Designing an antibody against a Kazal-like domain from Nematostella vectensis

Let us begin with a glycine. It is the very last residue of our target sequence, it has no side chain, and yet both chains of the starting antibody reach for it. It belongs to a Kazal-like domain-containing protein from the sea anemone Nematostella vectensis, and our binder is an Fv, a pair of heavy and light variable domains. Every structure and outcome here is a computed prediction, and none comes from an assay.

Here is the target: MPITDSSSNSPCATKVCTSPPHSVCKPVGGVPKCVCPSSCPSFRAVKCGSDGVLYDNQCKMEQAACVKNMTITETPRKSCTG

And here is the starting design: VH: EVQLVQSGAEVKKPGSSVKVSCKASGGISDDSKISWVRQAPGQGLEWMGGYVPILDEPNYAQKFQGRVTITADESTSTAYMELSSLRSEDTAVYYCARRPLGMYYSPGGNYNKEQYWGQGTLVTVSS VL: DIQMTQSPSSLSASVGDRVTITCRASQSIGRRLNWYQQKPGKAPKLLIYDATHRASGVPSRFSGSGSGTDFTLTISSLQPEDFATYYCQQRFNGLYTFGQGTKLEIK

The predicted pose of the binder on its target:
């Protein structure tokens, strides 16, 4: 069974992940699971999150929202420098 | 363990400028906020301004806008505060302080847990 | 700049007393409020961050409460080493402001 062609036969074929935010479905031990992004690009485009935390880029902010299971949106940088 | 060591006491004449240094033994990470706080004899604490290296962003209290400049040199782990047009009312102890900002590097990081303060620098302005 | 008003300006209390100090912001600052202790000749020491969280090494008799504009520092059982001046400080928009301070004298 090809590793790259598992979407139609995947346990995730009908699974829609809505929680945590930004989670995606991956088979874990053959079971559909909603997991958080595991890697992000390394470029720096600093974002201030609504949680008051600085992020290297949008991907990092979404990863954190997923891991923390909370909504994080971009806010003016003054929220993060206080 | 981070330690902040400030330059020594200074005596200045009215109208001159002073530049106080603050060296961090553990380095200045670009995700820190560096603040300068002064305290006149017998008086309360007064925040003068701060600087965030990762954003290259100084912010100054309105009272000091135009007279204060805060900078940092990451290669020497040293922050500076320069106050110009000195008057007798500027006689005070000047403190530097450093706190980590919340920067997401990894899940569960402790981003606002330790503040460090320098020992203070007495600046006396007298004719 | 956001103004911070502390009350009282000074107070005297005995060892074992419960002491409260209040701080009011001129606009809502959420929970972006720190409390500091300063002893004569020393730099300030962080006691409470983000209104309610004790800094490392701070005894459990110190607690903070409040959000928005009204904040309280409480010392549940005053000890001799708590003789100091206490300051609140807002950190809402990156332009910090200290309250004028509260001097706590032990009878």
């Amino acid at each position: 069974m090809p590793i790259t062609d598992s979407s139609s036969n995947s346990p995730c074929a009908t699974k829609v992940c809505t929680s945590p935010p930004h989670s995606v479905c991956k088979p874990v031990g053959g079971v559909p699971k909603c997991v958080c992004p595991s890697s992000c690009p390394s470029f720096r485009a600093v974002k201030c999150g609504s949680d008051g935390v600085l992020y290297d880029n949008q991907c990092k902010m979404e990863q954190a929202a997923c891991v923390k299971n909370m909504t994080i949106t971009e806010t003016p940088r003054k929220s993060c420098t206080g | 363990e981070v330690q902040l060591v400030q330059s020594g006491a200074e005596v200045k004449k009215p109208g001159s400028s002073v530049k106080v240094s603050c060296k961090a033994s553990g380095g200045i990470s670009d995700d820190s906020k560096i603040s300068w706080v002064r305290q006149a004899p017998g008086q309360g604490l007064e925040w003068m301004g701060g600087y965030v290296p990762i954003l290259d962003e100084p912010n100054y209290a309105q009272k000091f806008q135009g007279r204060v400049t805060i900078t940092a040199d990451e290669s020497t782990s040293t922050a500076y505060m320069e106050l110009s047009s000195l008057r007798s009312e500027d006689t005070a102890v000047y403190y530097c302080a450093r706190r980590p900002l919340g920067m997401y590097y990894s899940p569960g990081g402790n981003y606002n847990k330790e503040q460090y303060w320098g020992q203070g620098t007495l600046v006396t302005v007298s004719s | 700049d956001i103004q911070m008003t502390q009350s009282p300006s000074s107070l005297s209390a005995s060892v074992g007393d419960r002491v409260t100090i209040t701080c009011r912001a001129s606009q809502s600052i959420g929970r972006r409020l720190n409390w500091y202790q300063q002893k004569p000749g020393k730099a300030p020491k962080l006691l409470i961050y983000d209104a309610t969280h004790r800094a490392s090494g701070v005894p459990s008799r110190f607690s903070g409460s409040g959000s928005g504009t009204d904040f309280t520092l409480t010392i549940s059982s005053l000890q001799p080493e708590d003789f100091a001046t206490y300051y609140c400080q807002q950190r809402f928009n990156g332009l910090y402001t200290f309250g004028q301070g509260t001097k706590l004298e032990i009878k």

Binder residues carry H: for the heavy chain or L: for the light, and target residues have no prefix. Numbering runs sequentially along each chain and follows no antibody scheme.

Our glycine is Gly82, and its backbone takes hydrogen bonds from H:Arg99, L:Arg91 and L:Tyr96. Just before it lies a helical stretch, Arg77 to Thr81. CDR-H2 sits against Arg44, Val46, Arg77 and Thr81, while CDR-H3 runs along a strand at Leu54 and reaches a helix bearing Lys60 and Ala64. Each trial makes a change to the best design so far, which we call the incumbent, and is judged against it.

Trial 1. We change H:glutamate 57 to aspartate, in CDR-H2, and this is predicted to be neutral. The glutamate forms a salt bridge with Arg77, and the aspartate keeps it despite being a carbon shorter. H:Leu55 also gains a backbone hydrogen bond to that arginine, with no overall advantage. Arg77 is long and flexible, so it can presumably meet either acid. The starting design remains the incumbent.

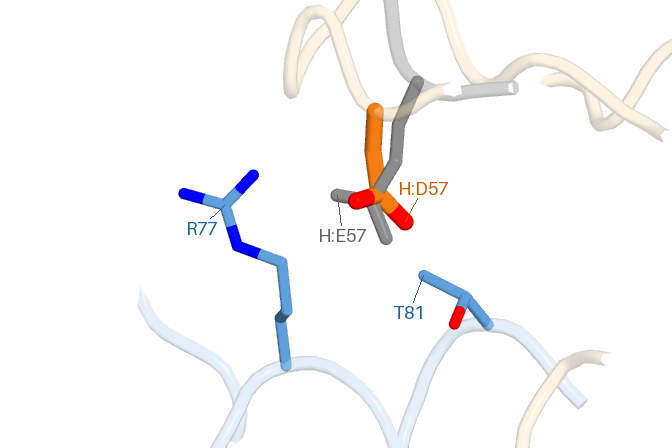
H:glutamate 57 to aspartate beside Arg77 and Thr81, with the old side chain in gray, the new one in orange and target residues in blue. Each close-up shows one of several predicted models, with close polar atoms joined by dashes; a bond that most other predictions lack is treated as absent in the text.

Trial 2. Over in CDR-L3, L:arginine 91 to valine is predicted to be strongly deleterious. The arginine both rests against Gly82 and hydrogen-bonds to its backbone. With valine, the complex can no longer be modelled with confidence, so we have no new contacts to inspect. A short hydrocarbon side chain probably lacks the reach, and it has no donor to offer. We keep the arginine.

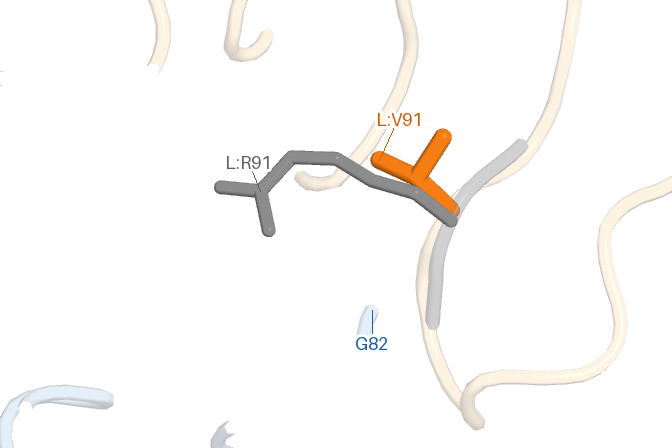
L:arginine 91 to valine near Gly82, with the variant laid onto the earlier design's pose.

Trial 3. Now take H:arginine 99 to glutamine, in CDR-H3. The change is predicted to be severely deleterious, and we set it aside. This arginine also donates a hydrogen bond to the Gly82 backbone, and without it no reliable docking emerges. Glutamine can donate too, but it is shorter and uncharged. We can infer that this design, as it stands, leans on that contact.

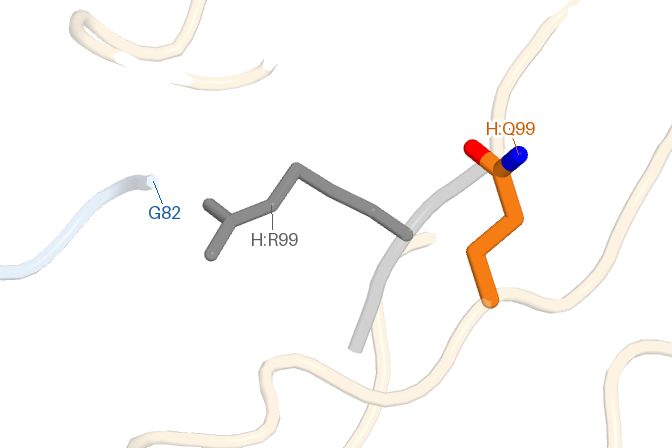
H:arginine 99 to glutamine, shown with Gly82.

Trial 4. In CDR-L1 we change L:arginine 32 to glutamine, which is predicted to be beneficial. The arginine hydrogen-bonds to the backbone of Ser79, whereas the glutamine makes no lasting contact with the target. The gains appear in CDR-H3, where H:Tyr105 forms a backbone hydrogen bond to Lys60 and H:Pro107 settles against Gln63. Perhaps removing a positive charge near Arg77 and Lys78 lets the antibody seat itself better, though the contacts do not establish that. This variant becomes the incumbent.

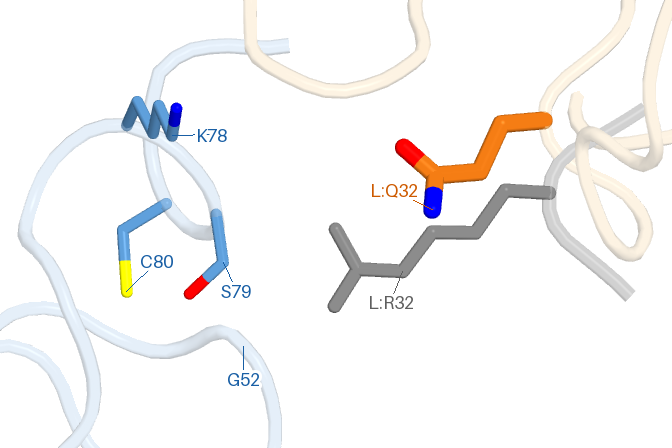
L:arginine 32 to glutamine, with Gly52, Lys78, Ser79 and Cys80.

Trial 5. What about L:arginine 91 to aspartate? That is predicted to be strongly deleterious. The hydrogen bond and packing at Gly82 give way to a complex whose arrangement is uncertain. Aspartate is short and negative, a poor partner for backbone oxygens, especially at a chain end that may itself carry a negative charge. Together with the valine result, this suggests a need for a long, positive donor, and the arginine stays.

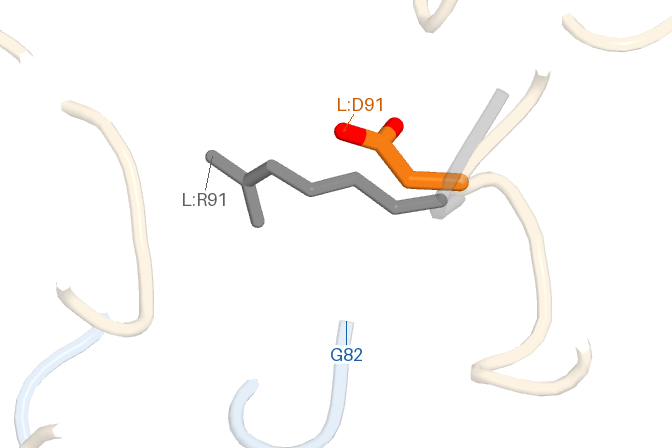
L:arginine 91 to aspartate, shown with Gly82.

Trial 6. Nearby in CDR-L3, L:asparagine 93 to threonine is predicted to be deleterious. Asparagine lies against Lys78, but threonine only grazes Lys78 and Thr81, and the backbone hydrogen bond from H:Tyr105 to Lys60 disappears. Threonine branches right next to the backbone and has less reach, which may keep it from lying along the lysine. The incumbent stands.

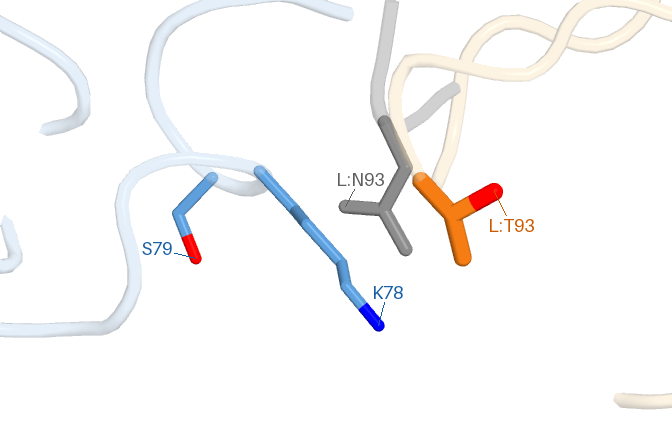
L:asparagine 93 to threonine beside Lys78 and Ser79.

Trial 7. We return to CDR-H3 for H:tyrosine 104 to methionine, a change predicted to be deleterious. In the incumbent, this tyrosine pairs backbone to backbone with Leu54, packs against Tyr55, Lys60, Gln63 and Ala64, and hydrogen-bonds to Gln63. Methionine still touches Tyr55, Lys60 and Ala64, but loses Gln63 and the backbone pairing. The neighbours suffer too: H:Leu101 and H:Gly102 let go of Leu54, and H:Tyr105 loses its bond to Lys60. The rigid ring seems to brace the whole loop in a way a flexible chain cannot, so we retain it.

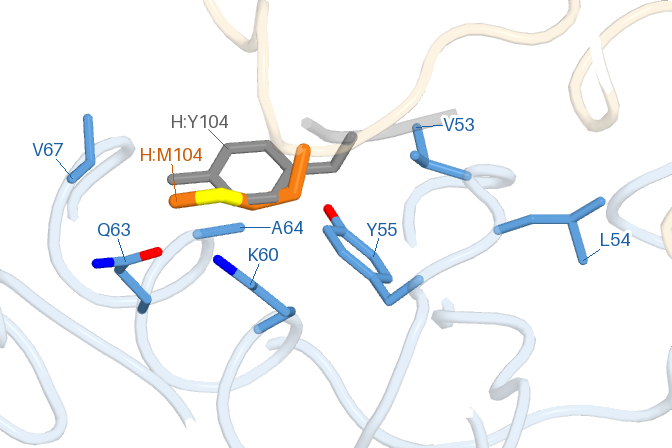
H:tyrosine 104 to methionine among Val53, Leu54, Tyr55, Lys60, Gln63, Ala64 and Val67.

Trial 8. The change H:valine 52 to tyrosine, in CDR-H2, is predicted to be heavily deleterious. Valine sits against Thr81, immediately before the terminal glycine, while the tyrosine variant finds no dependable placement on the target. The likely reason is size, since a large ring could crowd the space that the target's tail occupies. Valine stays.

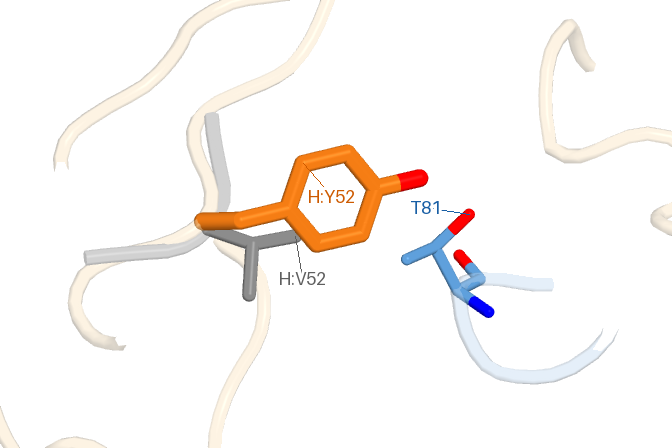
H:valine 52 to tyrosine near Thr81, with the variant laid onto the earlier design's pose.

Trial 9. Next comes H:tyrosine 104 to isoleucine, and it is predicted to be strongly deleterious. Where tyrosine spans the strand and the helix, isoleucine holds no stable contact at all. H:Gly102 loses its backbone bond to Leu54, H:Met103 leaves that same residue, and H:Leu55 comes away from Val46. Methionine preserves part of the packing and the shorter, branched isoleucine preserves none, so reach and shape seem to count for more than hydrophobicity alone. We keep the tyrosine.

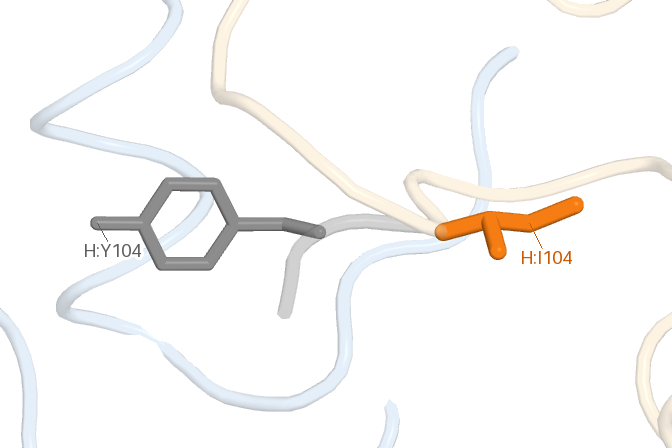
H:tyrosine 104 to isoleucine, with the old binder laid onto the new pose and no target residue close enough to be drawn.

Trial 10. For L:tyrosine 96 to leucine, in CDR-L3, the effect is predicted to be severely deleterious. Tyrosine packs against Gly82 and hydrogen-bonds to its backbone, and with leucine the model cannot settle on a binding mode. A glycine leaves its backbone exposed, which suits a flat ring with a polar tip. Leucine gives up both ring and hydroxyl, so we cannot say which matters more. The incumbent is unchanged.

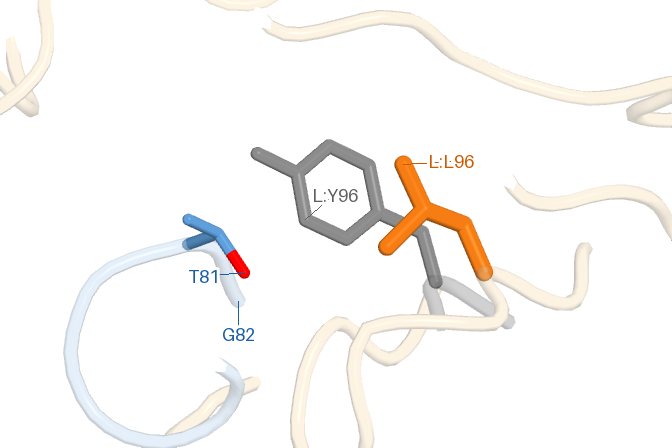
L:tyrosine 96 to leucine beside Thr81 and Gly82.

Trial 11. Changing L:asparagine 93 to leucine is predicted to be neutral. Leucine lies against Lys78 just as asparagine does. The two have similar outlines, both branching a carbon further out than threonine, and a lysine offers a hydrocarbon stem to rest on. All three residues therefore fit the idea that shape matters more here than polarity. With nothing gained, we carry the asparagine forward.

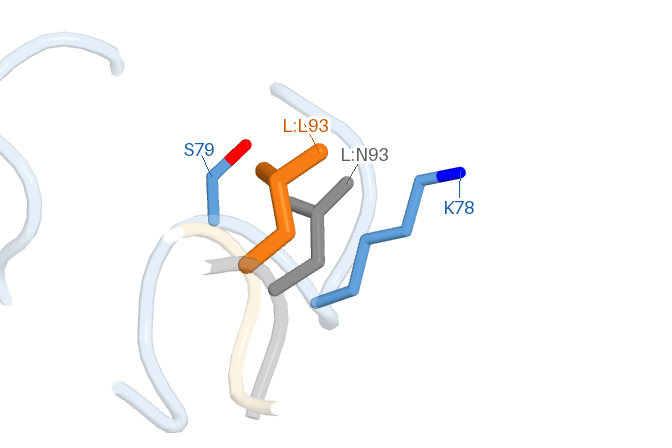
L:asparagine 93 to leucine beside Lys78 and Ser79.

Trial 12. Back in CDR-H2, H:isoleucine 54 to tyrosine is predicted to be strongly deleterious. The incumbent's isoleucine nestles against Arg44 and Val46, but the variant yields no trustworthy complex. Aromatic rings often stack well on arginines, yet this spot may have room only for a compact aliphatic group. We leave the isoleucine in place.

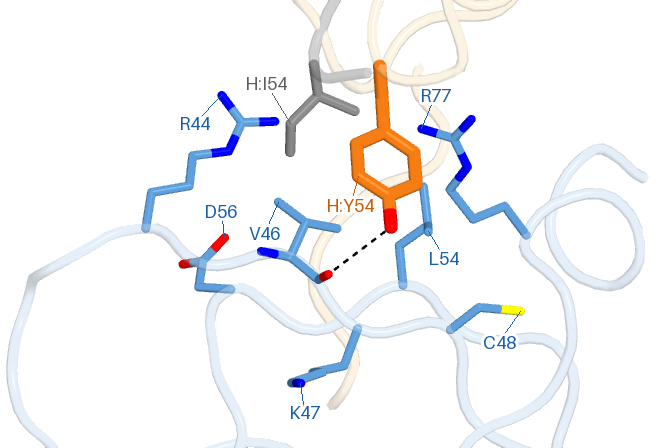
H:isoleucine 54 to tyrosine, with Arg44, Val46, Leu54, Asp56 and Arg77 among the target residues drawn.

Trial 13. At the same position we try H:isoleucine 54 to tryptophan. This is predicted to be strongly deleterious as well. Once more, the packing on Arg44 and Val46 is replaced by an unresolved docking. Two different aromatics giving the same result strengthens the case that bulk is the problem, and the incumbent holds.

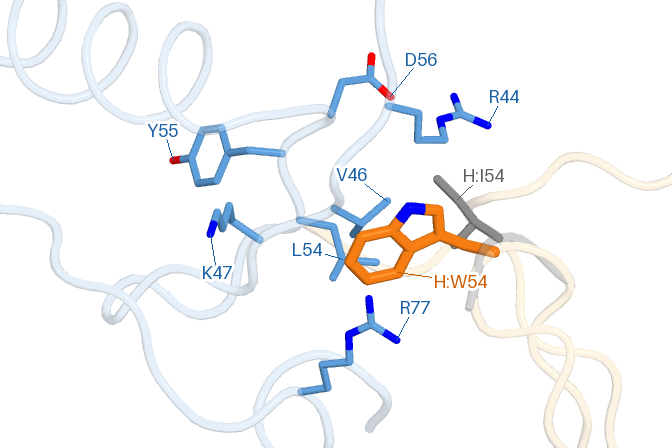
H:isoleucine 54 to tryptophan near Arg44, Val46, Leu54 and Arg77, with the variant laid onto the earlier design's pose.

Trial 14. In CDR-H3, H:glycine 102 to proline is predicted to be beneficial. Glycine contributes a backbone hydrogen bond with Leu54, and proline keeps that bond while adding packing against Val53. H:Met103 gives up its contact with Tyr55, apparently an affordable loss. Proline restricts the backbone, so it may hold the loop in the shape that pairs with the target strand. This is our new incumbent, carrying both L:Gln32 and H:Pro102.

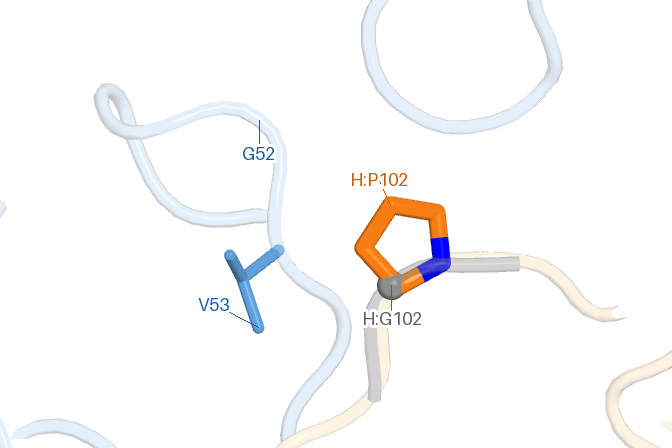
H:glycine 102 to proline beside Gly52 and Val53.

Trial 15. From there, H:proline 102 to isoleucine is predicted to be severely deleterious. The antibody shifts on the target, and this residue trades Val53 and its backbone bond for packing on Leu54 and Tyr55. H:Leu101 takes over the bond to Leu54, H:Met103 moves onto Val53, and H:Asp31 gains a salt bridge with Arg44. Meanwhile H:Val52 loses Thr81, and H:Ile54 and H:Leu55 lose Val46. The new contacts appear not to repay the disruption of CDR-H2, and we keep the proline.

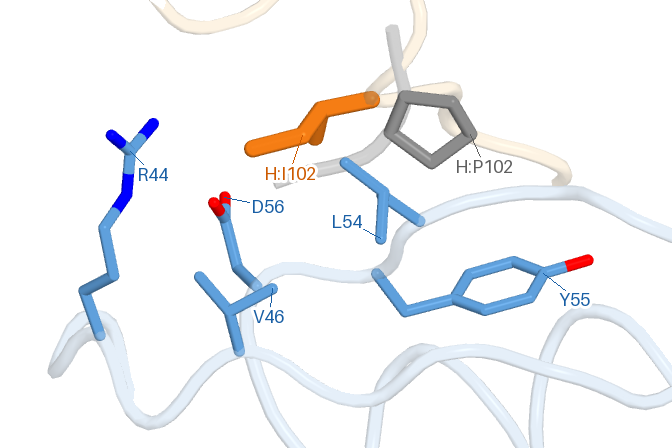
H:proline 102 to isoleucine with Arg44, Val46, Leu54, Tyr55 and Asp56, the old binder laid onto the new pose.

Trial 16. And H:proline 102 to leucine? It too is predicted to be strongly deleterious. The binding mode moves again, with leucine lying on Leu54, Tyr55 and Asp56 instead of Val53. H:Met103 exchanges its packing on Leu54 and Asp56 for Val53 and the backbone bond to Leu54. H:Asp31 again finds Arg44, and H:Leu55 again loses Val46. Glycine and proline both sit close to the backbone, so a projecting side chain probably pushes the loop out of register. Proline stays.

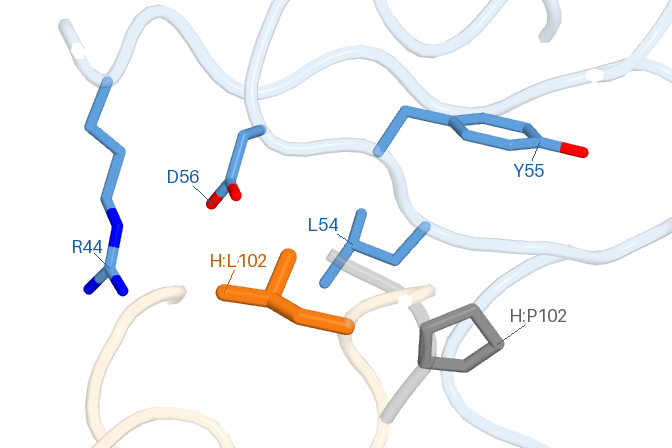
H:proline 102 to leucine with Arg44, Leu54, Tyr55 and Asp56, the old binder laid onto the new pose.

Trial 17. One residue earlier, we change H:leucine 101 to phenylalanine, which is predicted to be heavily deleterious. Leucine fits between Leu54 and Thr81, linking the target's strand to its tail. With phenylalanine, the position of the antibody becomes uncertain. A broader, stiffer side chain may simply not fit that gap, and we retain the leucine.

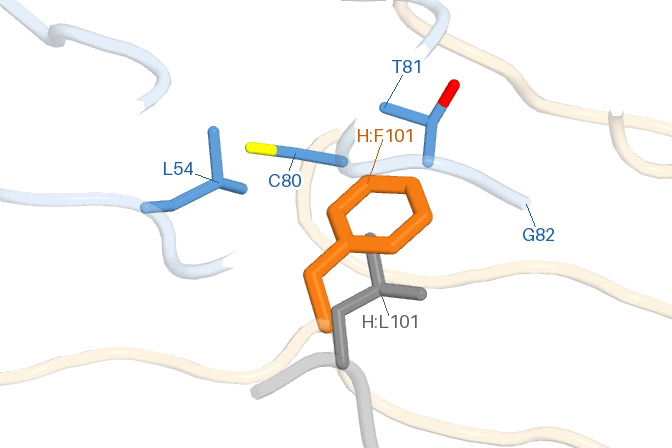
H:leucine 101 to phenylalanine among Leu54, Cys80, Thr81 and Gly82.

Trial 18. We revisit H:arginine 99 to glutamine, now on the current incumbent, and it is predicted to be neutral. The hydrogen bond to Gly82 goes, and glutamine makes no persistent contact in its place. H:Leu55 moves from Val46 to Leu54, H:Met103 loses Asp56, and L:Arg91 stops packing on Gly82. Recall how costly this change is in the starting design. L:Gln32 and H:Pro102 may supply enough support to make the arginine dispensable, although we cannot divide the credit between them. The incumbent keeps its arginine.

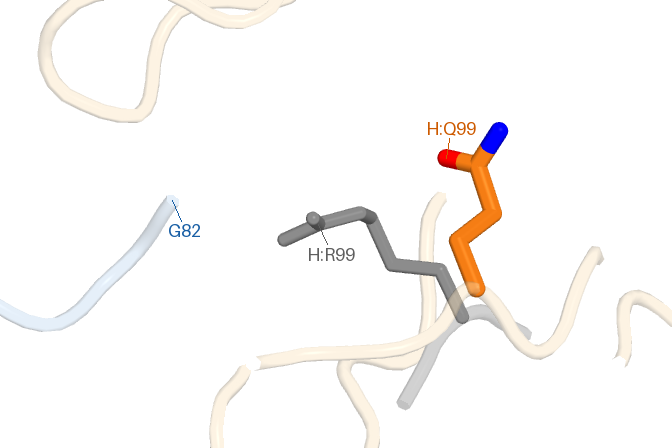
H:arginine 99 to glutamine in the later design, shown with Gly82.

The best design overall is thus the one from trial 14, carrying L:arginine 32 to glutamine and H:glycine 102 to proline. It is predicted to be far better than the start, with moderate confidence in its modelled interface.

Here is its sequence: VH: EVQLVQSGAEVKKPGSSVKVSCKASGGISDDSKISWVRQAPGQGLEWMGGYVPILDEPNYAQKFQGRVTITADESTSTAYMELSSLRSEDTAVYYCARRPLPMYYSPGGNYNKEQYWGQGTLVTVSS VL: DIQMTQSPSSLSASVGDRVTITCRASQSIGRQLNWYQQKPGKAPKLLIYDATHRASGVPSRFSGSGSGTDFTLTISSLQPEDFATYYCQQRFNGLYTFGQGTKLEIK

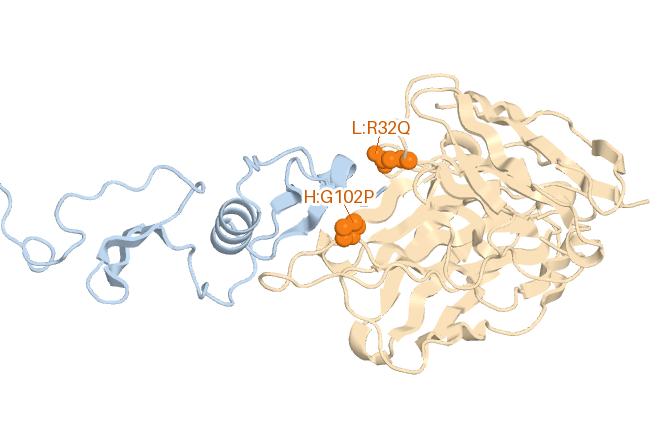
The whole final complex, with the target in pale blue, the binder in pale orange and the side chains that differ from the start as orange spheres.

So what does this target want from a binder? At Gly82, the predictions favor a long, positive donor at L:91 and an aromatic ring at L:96, which in the final model packs there without its earlier hydrogen bond. Arginine at H:99 matters greatly in the starting design and little in the final one. Because our sequence may be only one domain, Gly82 might not be a free end in the full protein.

Along the Val53 to Tyr55 strand, the predictions favor backbone pairing, with leucine at H:101, proline at H:102, and tyrosine at H:104 reaching across to the helix at Lys60, Gln63 and Ala64. They favor compact aliphatic residues at H:52 against Thr81 and at H:54 against Arg44 and Val46, and glutamine over arginine at L:32. Either acid serves at H:57 opposite Arg77, and either asparagine or leucine at L:93 beside Lys78.

The predictions argue against aromatic bulk at H:52, H:54 and H:101, projecting side chains at H:102, short ones at L:91, threonine at L:93, and giving up the tyrosines at H:104 and L:96. Throughout, they favor changes that keep CDR-H3 in register with the target strand while CDR-H2 stays seated.